# Swaps in a minibinder against the bacterial integrase protein Int

Target sequence: MQFLMIISHDDSFRPTESLIENIHAWIVGMEQKGIRVYGNPLQPASDAVTVRIRNGEENIATGPFSDSKEQMCGYELIECKDLDEAVRLASKHPMAEAATIEVRPVWAQLAK

Starting binder sequence: MDAEKVIEAVRELERLYGERYPEAREAARQIIEHGEAGKLTAYEIWFLANMSLLEFVLKDSEEKRRGKELFRKVQ

The two are predicted to dock like this:
């Protein structure tokens, strides 16, 4: 089953060298196990463009669609057995402590 | 952490390794551009440079070690 790890931080984010090393170790370990499918950092939320069409009219706005203090800074797509395993894997990702991770199950079969 | 000093460390990384690593040059230019525009905090610039450039783009352990020294001076 596939799960999207949605990684967000707020203005209190204070990365250290150990955070970098531990993220690298998690990524390498998850790739070696065939669990990590793909992942990237994102550009800041100020680079986002929000697109809506309402009653046939375009509403295109600079910035993220959410006004949350936590804005998405990256993602990881993982393949594992179930949600319980995905949560355990996310709990070991260093950004779970330094920031926030939402684990969202993917309906990969519906996309086909 | 001082955003100008972190940006200068990213510029120096680009000067040292940008020809050898075109991906590092491109990523460094985008990080610098966003940092100079005030779109990234000093911590975000530091994080992106250390994660993307130092850990994943540079392939040689000695190059990684030398690059990390640039960012220790800003802490």
């Amino acid at each position: 089953m596939q799960f999207l790890m949605i990684i967000s931080h707020d203005d209190s984010f204070r990365p250290t060298e150990s955070l970098i090393e531990n993220i690298h170790a998690w990524i390498v370990g998850m790739e070696q196990k065939g669990i990590r499918v793909y992942g990237n950092p994102l550009q800041p939320a100020s680079d986002a463009v929000t697109v809506r069409i309402r009653n046939g009219e375009e509403n295109i706005a600079t910035g993220p669609f959410s006004d949350s203090k936590e804005q998405m800074c990256g993602y990881e797509l993982i393949e594992c057995k179930d949600l319980d395993e995905a949560v355990r894997l996310a709990s070991k990702h260093p950004m779970a402590e330094a920031a926030t991770i939402e684990v969202r199950p993917v309906w990969a079969q519906l996309a086909k | 952490m001082d955003a100008e000093k972190v940006i200068e460390a990213v510029r120096e990384l680009e000067r040292l390794y940008g020809e050898r690593y075109p991906e590092a040059r491109e990523a460094a230019r985008q990080i610098i551009e966003h940092g100079e525009a005030g779109k990234l905090t000093a911590y975000e610039i530091w994080f992106l440079a250390n994660m993307s450039l130092l850990e994943f783009v540079l392939k040689d352990s000695e190059e990684k070690r030398r690059g990390k020294e640039l960012f220790r001076k800003v802490q």

All structures and binding effects here are model predictions, not experimental findings.

## His34Ile and Trp46Ile

Imagine a binder that differs from the starting design only by His34Ile and Trp46Ile. How would its affinity compare?

Prediction: Much lower affinity. In the starting binder, His34 in helix 2 hydrogen-bonds to target Asp47, while Trp46 in helix 3 covers target Pro15, Thr16, Glu17 and Ile20. Isoleucine offers neither a side-chain hydrogen bond nor a broad ring, which may explain the loss, though the variant cannot be placed reliably on the target.

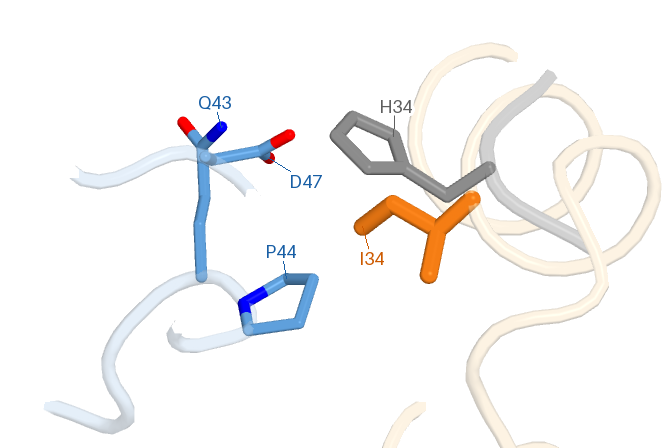
His34Ile is overlaid on the earlier pose near target Gln43, Pro44 and Asp47, with the old side chain gray, the new one orange and target residues blue. Only one of the repeated predictions is pictured each time, with dashes for its possible hydrogen bonds; a bond that most other predictions lack is treated as absent in the text.

## Glu44Ile and Glu55Leu

For binding, is the Glu44Ile and Glu55Leu variant an upgrade or a downgrade?

Prediction: A downgrade. Both glutamates sit in the binder's third helix, where Glu44 hydrogen-bonds to target His9 and Glu55 rests against target Ile20. The new pose is uncertain, but isoleucine cannot keep the bond to His9, a plausible cost. The starting design stays.

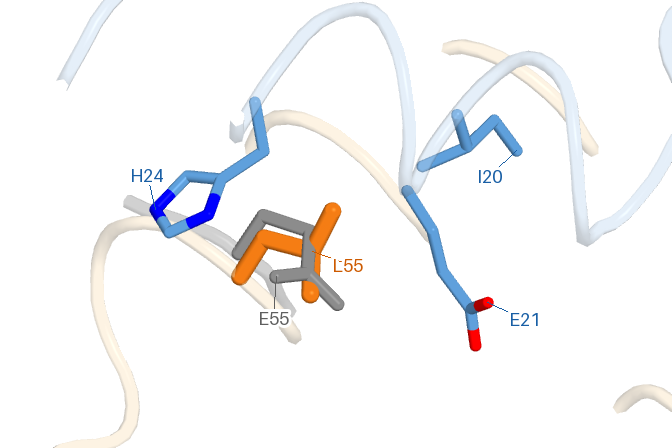
Glu55Leu is shown with target Ile20, Glu21 and His24.

## Leu40Gln and Arg72Phe

Do Leu40Gln and Arg72Phe improve recognition of the target?

Prediction: No, recognition worsens sharply. The binder's loop residue Leu40 lies against target Pro44, and its Arg72 in helix 4 forms a salt bridge with target Glu17. No dependable pose emerges. Making a greasy contact polar and removing a charge pair could each do damage.

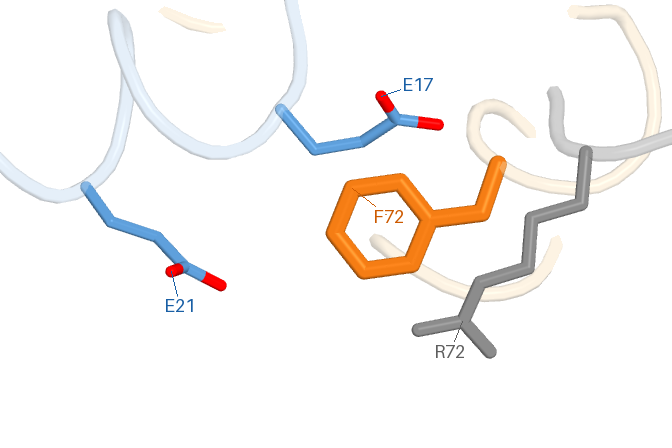
Arg72Phe is shown with target Glu17 and Glu21.

## Tyr43Trp and Met51Leu

What is the binding outcome of Tyr43Trp with Met51Leu?

Prediction: An improvement. Both helix 3 positions keep their partners: binder Trp43 lies against target Arg14 and Pro15, and binder Leu51 against target Ile20 and Ile23. Elsewhere, binder Phe47 gains target Met95, and binder Glu55 gains target His24. A wider ring and a less flexible hydrophobic side chain may fit more snugly, though their shares cannot be separated. This becomes the best design so far, and both swaps carry forward.

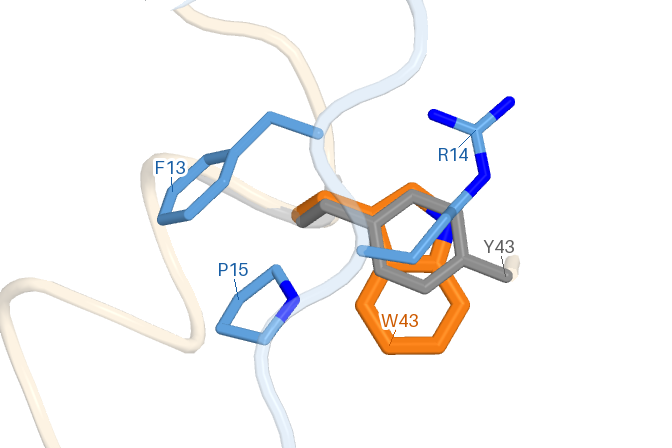
Tyr43Trp is shown with target Phe13, Arg14 and Pro15.

## His34Phe and Phe47Met

Does combining His34Phe with Phe47Met help or harm binding?

Prediction: It harms binding. Binder Phe34 still touches target Gln43, Pro44 and Asp47, but loses the hydrogen bonds histidine makes to Gln43 and Asp47 in the best design so far. In helix 3, binder Phe47 nestles among target Phe13, Pro15, Leu19, Ile20, Ile23 and Met95, whereas methionine reaches only Phe13, Pro15 and Ile20. Lost polar bonds and a less well filled hydrophobic patch could both contribute.

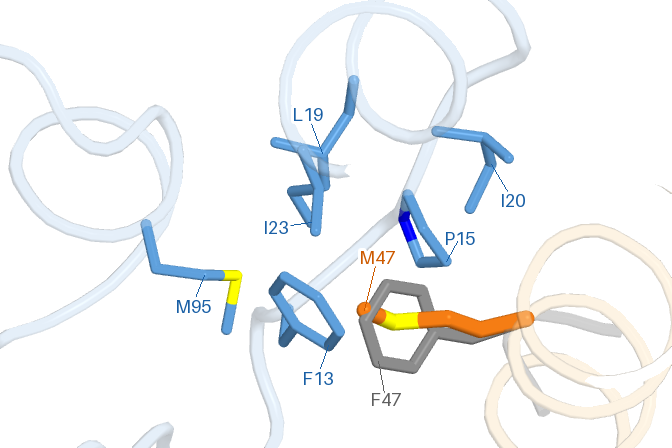
Phe47Met is shown with target Phe13, Pro15, Leu19, Ile20, Ile23 and Met95.

## Phe47Ser and Asn50Glu

How does the Phe47Ser and Asn50Glu variant stack up against the best design so far?

Prediction: Far behind it. Serine is small and polar, so it probably leaves bare the hydrophobic patch that binder Phe47 covers. One helical turn along, binder Asn50 touches target Ile20, and glutamate would bring negative charge toward a helix bearing target Glu17 and Glu21. Without a trustworthy pose, both explanations remain inferences.

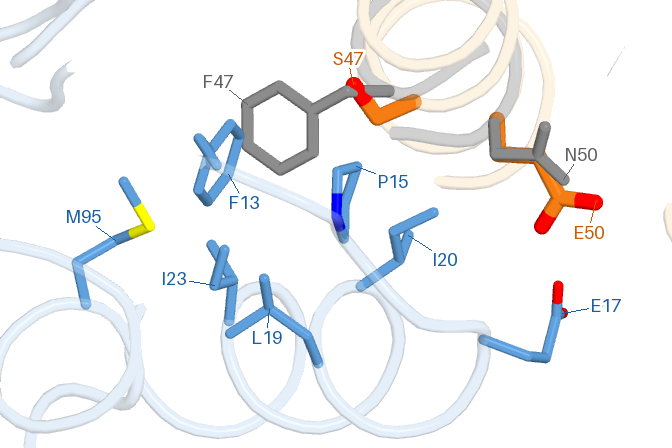
Phe47Ser and Asn50Glu are shown with target Phe13, Pro15, Glu17, Ile20 and Ile23.

## Lys68Tyr and Arg72Glu

Suppose the best design so far takes on Lys68Tyr and Arg72Glu. How would its affinity compare?

Prediction: Lower affinity. In the binder's fourth helix, Lys68 only grazes target Glu21, and tyrosine there only grazes target Ile20. The clearer change is at binder position 72, where a salt bridge to target Glu17 gives way to two negative charges close together. Repulsion is the likely cost.

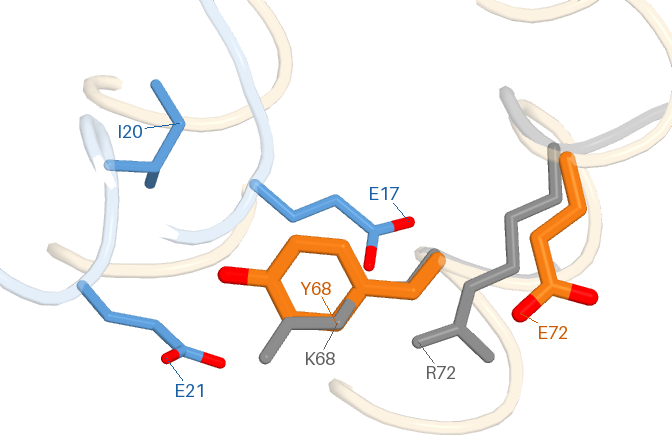
Arg72Glu and Lys68Tyr are shown with target Glu17, Ile20 and Glu21.

## Trp46Asn and Phe47Tyr

Is Trp46Asn with Phe47Tyr an upgrade or a downgrade for binding?

Prediction: A steep downgrade. These neighbors in the binder's third helix both cover target Pro15 and Ile20. Asparagine gives up most of tryptophan's surface, and tyrosine would bring a hydroxyl into hydrophobic surroundings. The model cannot settle on a pose, and either swap could be responsible.

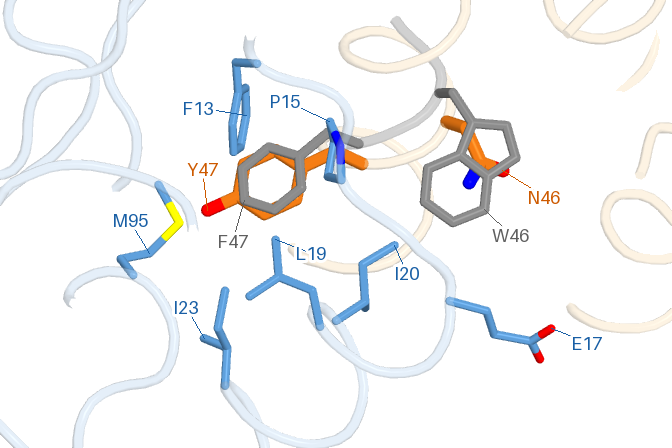
Phe47Tyr and Trp46Asn are shown with target Phe13, Pro15, Glu17, Ile20 and Ile23.

## Trp46Asn and Leu48Ile

Does pairing Trp46Asn with Leu48Ile improve recognition of the target?

Prediction: No, recognition becomes much worse. Binder Leu48, also in helix 3, rests on target Pro41; isoleucine keeps it hydrophobic but branches closer to the backbone. The binding arrangement is again unresolved. Trp46Asn has now accompanied a large loss with two different partner swaps, which casts suspicion on removing that ring.

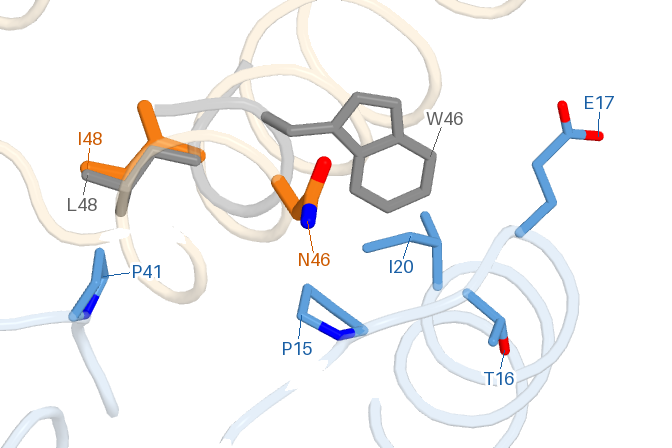
Trp46Asn and Leu48Ile are overlaid on the earlier pose near target Pro15, Thr16, Glu17, Ile20 and Pro41.

## Glu44Gly and Phe47Val

What happens to binding with Glu44Gly and Phe47Val?

Prediction: A large reduction. Glycine removes the binder side chain that hydrogen-bonds to target His9 and may loosen helix 3. Valine is hydrophobic but probably too short to span from target Phe13 to Ile23 as phenylalanine does. No reliable pose is available to check either idea.

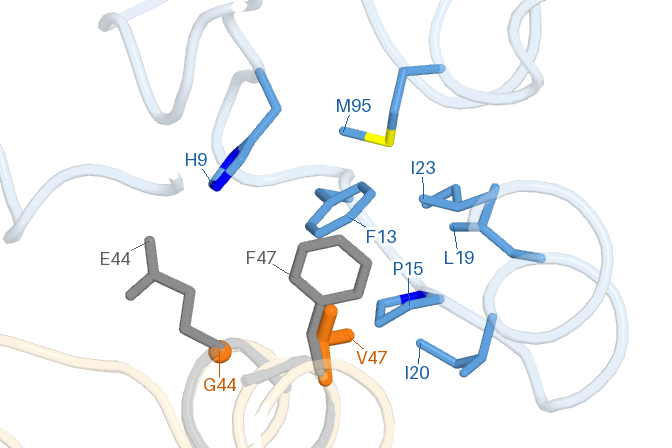
Phe47Val and Glu44Gly are overlaid on the earlier pose near target His9, Phe13, Pro15, Ile20 and Ile23.

## Glu44Ile and Leu51Phe

Do Glu44Ile and Leu51Phe help or harm binding?

Prediction: They harm it badly. The binder again gives up its hydrogen bond to target His9. Its Leu51 fits against target Ile20 and Ile23, where methionine is also accommodated but a rigid ring may be too bulky. Crowding is only a guess, since the variant's position on the target is uncertain.

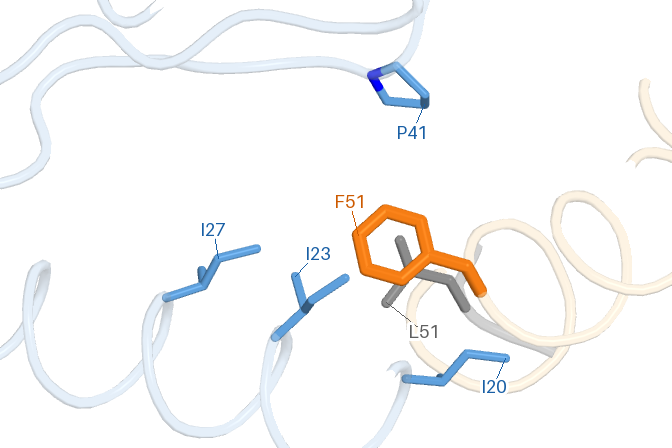
Leu51Phe is shown with target Ile20, Ile23, Ile27 and Pro41.

## Lys39His and Phe47Tyr

Where does the Lys39His and Phe47Tyr variant stand against the best design so far?

Prediction: Far behind it. The binder's loop residue Lys39 forms a salt bridge with target Asp47, whereas the shorter, mostly neutral histidine merely brushes that region. Binder Tyr47 keeps target Phe13, Pro15, Ile20 and Ile23 but loses Leu19 and Met95. The missing charge pair and a hydroxyl in a greasy patch are both plausible causes.

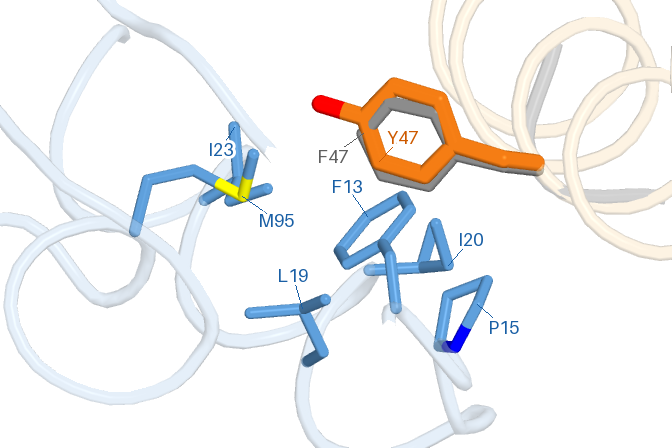
Phe47Tyr is shown with target Phe13, Pro15, Leu19, Ile20, Ile23 and Met95.

## Leu40Arg and Phe56Tyr

Picture the best design so far with Leu40Arg and Phe56Tyr. How would its affinity compare?

Prediction: Much lower affinity. Arginine puts a charge where binder Leu40 meets target Pro44, and tyrosine adds a hydroxyl where binder Phe56, in helix 3, meets target His24 and Ile27. No convincing pose results. As with Leu40Gln, making a nonpolar contact more polar may be the problem.

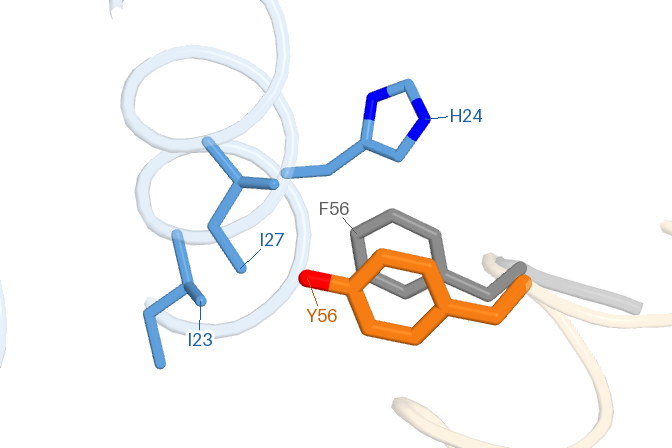
Phe56Tyr is overlaid on the earlier pose near target Ile23, His24 and Ile27.

## Trp43Ile and Phe56His

For binding, is the Trp43Ile and Phe56His variant an upgrade or a downgrade?

Prediction: A major downgrade. Isoleucine lacks the flat face that tyrosine or tryptophan at binder position 43 lays against target Arg14 and Pro15. Histidine is smaller and more polar than phenylalanine, so it probably suits target Ile27 less well. The new contacts cannot be established with confidence.

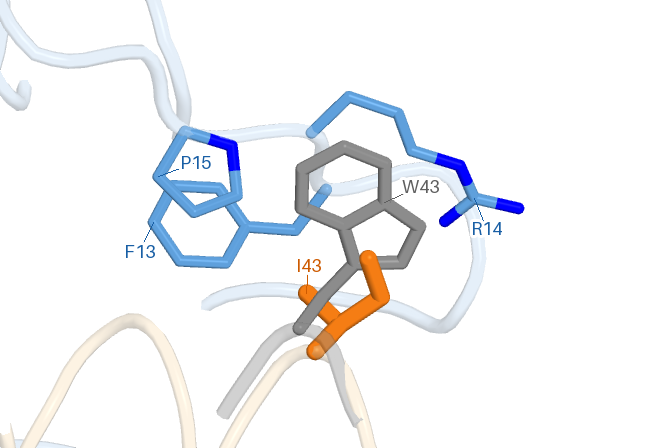
Trp43Ile is shown with target Phe13, Arg14 and Pro15.

## Trp46Tyr and Glu55Gly

Do Trp46Tyr and Glu55Gly improve recognition of the target?

Prediction: Yes, recognition improves. Binder Tyr46 keeps target Pro15 and Ile20 while letting go of Thr16 and Glu17, so a smaller ring seems sufficient, unlike isoleucine or asparagine. Binder Gly55 trades side-chain packing on target Ile20 and His24 for a backbone hydrogen bond to His24. Binder Leu51 now reaches that histidine too, although binder Phe47 loses target Met95.

Removing the glutamate may let the helices approach more closely, but the mixed contact changes do not fully explain the gain. Both swaps carry forward in the new best design so far.

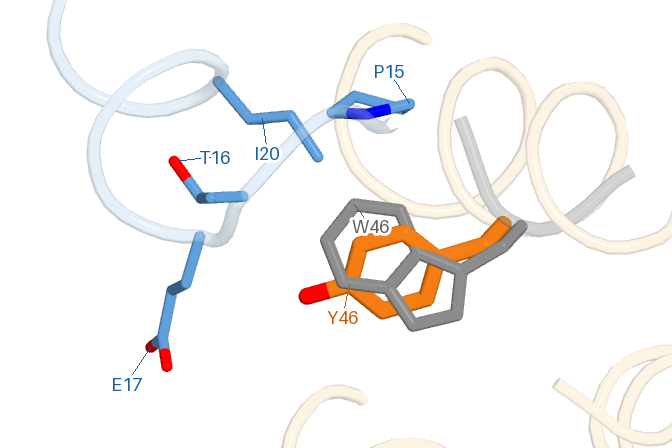
Trp46Tyr is shown with target Pro15, Thr16, Glu17 and Ile20.

## Leu48Tyr and Asn50Tyr

What is the binding outcome of Leu48Tyr with Asn50Tyr?

Prediction: An improvement. Binder Tyr48 keeps the contact with target Pro41 and adds a hydrogen bond to the backbone of target Cys73. Where asparagine touches only target Ile20, binder Tyr50 spreads across Glu17, Ile20 and Glu21 and hydrogen-bonds to Glu21. Binder Lys68 also gains a salt bridge to target Glu21, while binder Tyr46 loses target Pro15.

Each new tyrosine offers a ring for packing and a hydroxyl that finds a partner, which probably explains their joint benefit. Both swaps are kept.

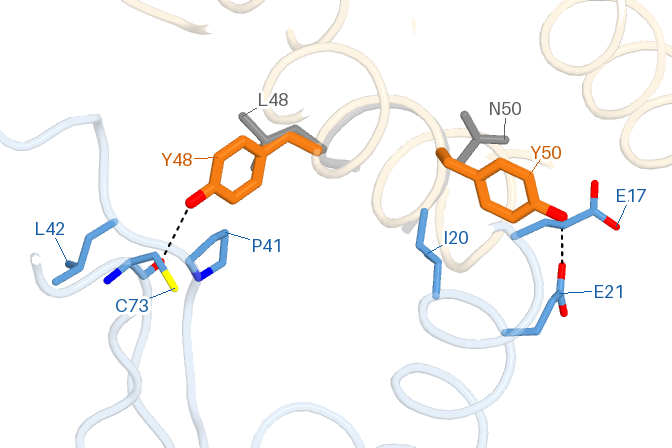
Asn50Tyr and Leu48Tyr are shown with target Glu17, Ile20, Glu21, Pro41 and Cys73.

## What this target wants from a binder

The best design overall carries Tyr43Trp, Trp46Tyr, Leu48Tyr, Asn50Tyr, Met51Leu and Glu55Gly, all in helix 3. It is predicted to bind far better than the starting design, with a confidently modelled interface.

Final binder sequence: MDAEKVIEAVRELERLYGERYPEAREAARQIIEHGEAGKLTAWEIYFYAYLSLLGFVLKDSEEKRRGKELFRKVQ

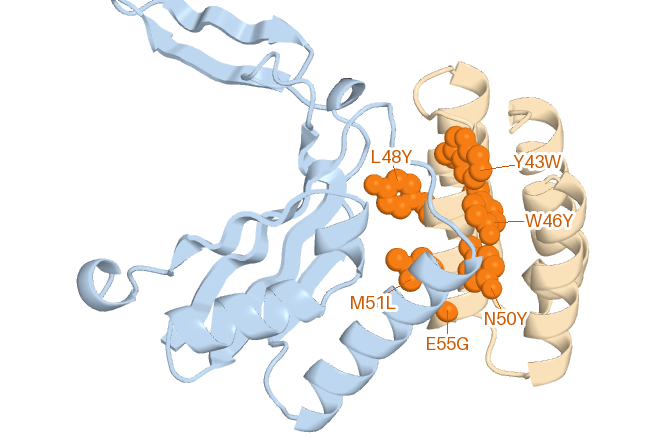
The final complex shows the target in pale blue, the binder in pale orange and side chains that differ from the start as orange spheres.

Because every variant combines two swaps, preferences at single positions are inferred. The predictions favor a hydrophobic center, with binder Phe47 on target Phe13, Pro15, Ile20 and Ile23, binder Leu51 on target Ile20, Ile23 and His24, and binder Phe56 on target His24 and Ile27. Around it they favor aromatic rings at binder positions 43 and 46, hydrogen-bonding tyrosines at 48 and 50, leucine at 40 against target Pro44, and glycine at 55, whose backbone bonds to target His24.

At the edges, they favor complementary polar groups. Binder Lys39, Lys68 and Arg72 pair with target Asp47, Glu21 and Glu17, respectively. Binder His34 hydrogen-bonds to target Gln43 and Asp47, and binder Glu44 to target His9.

The predictions argue against removing those polar partners, placing negative charge beside target Glu17, losing the rings at binder positions 43 and 46, enlarging 51 to phenylalanine, or making 40 and 56 more polar. Every variant that replaces binder Phe47 is predicted to bind worse, even with tyrosine, whose hydroxyl appears useful where the target offers it a partner.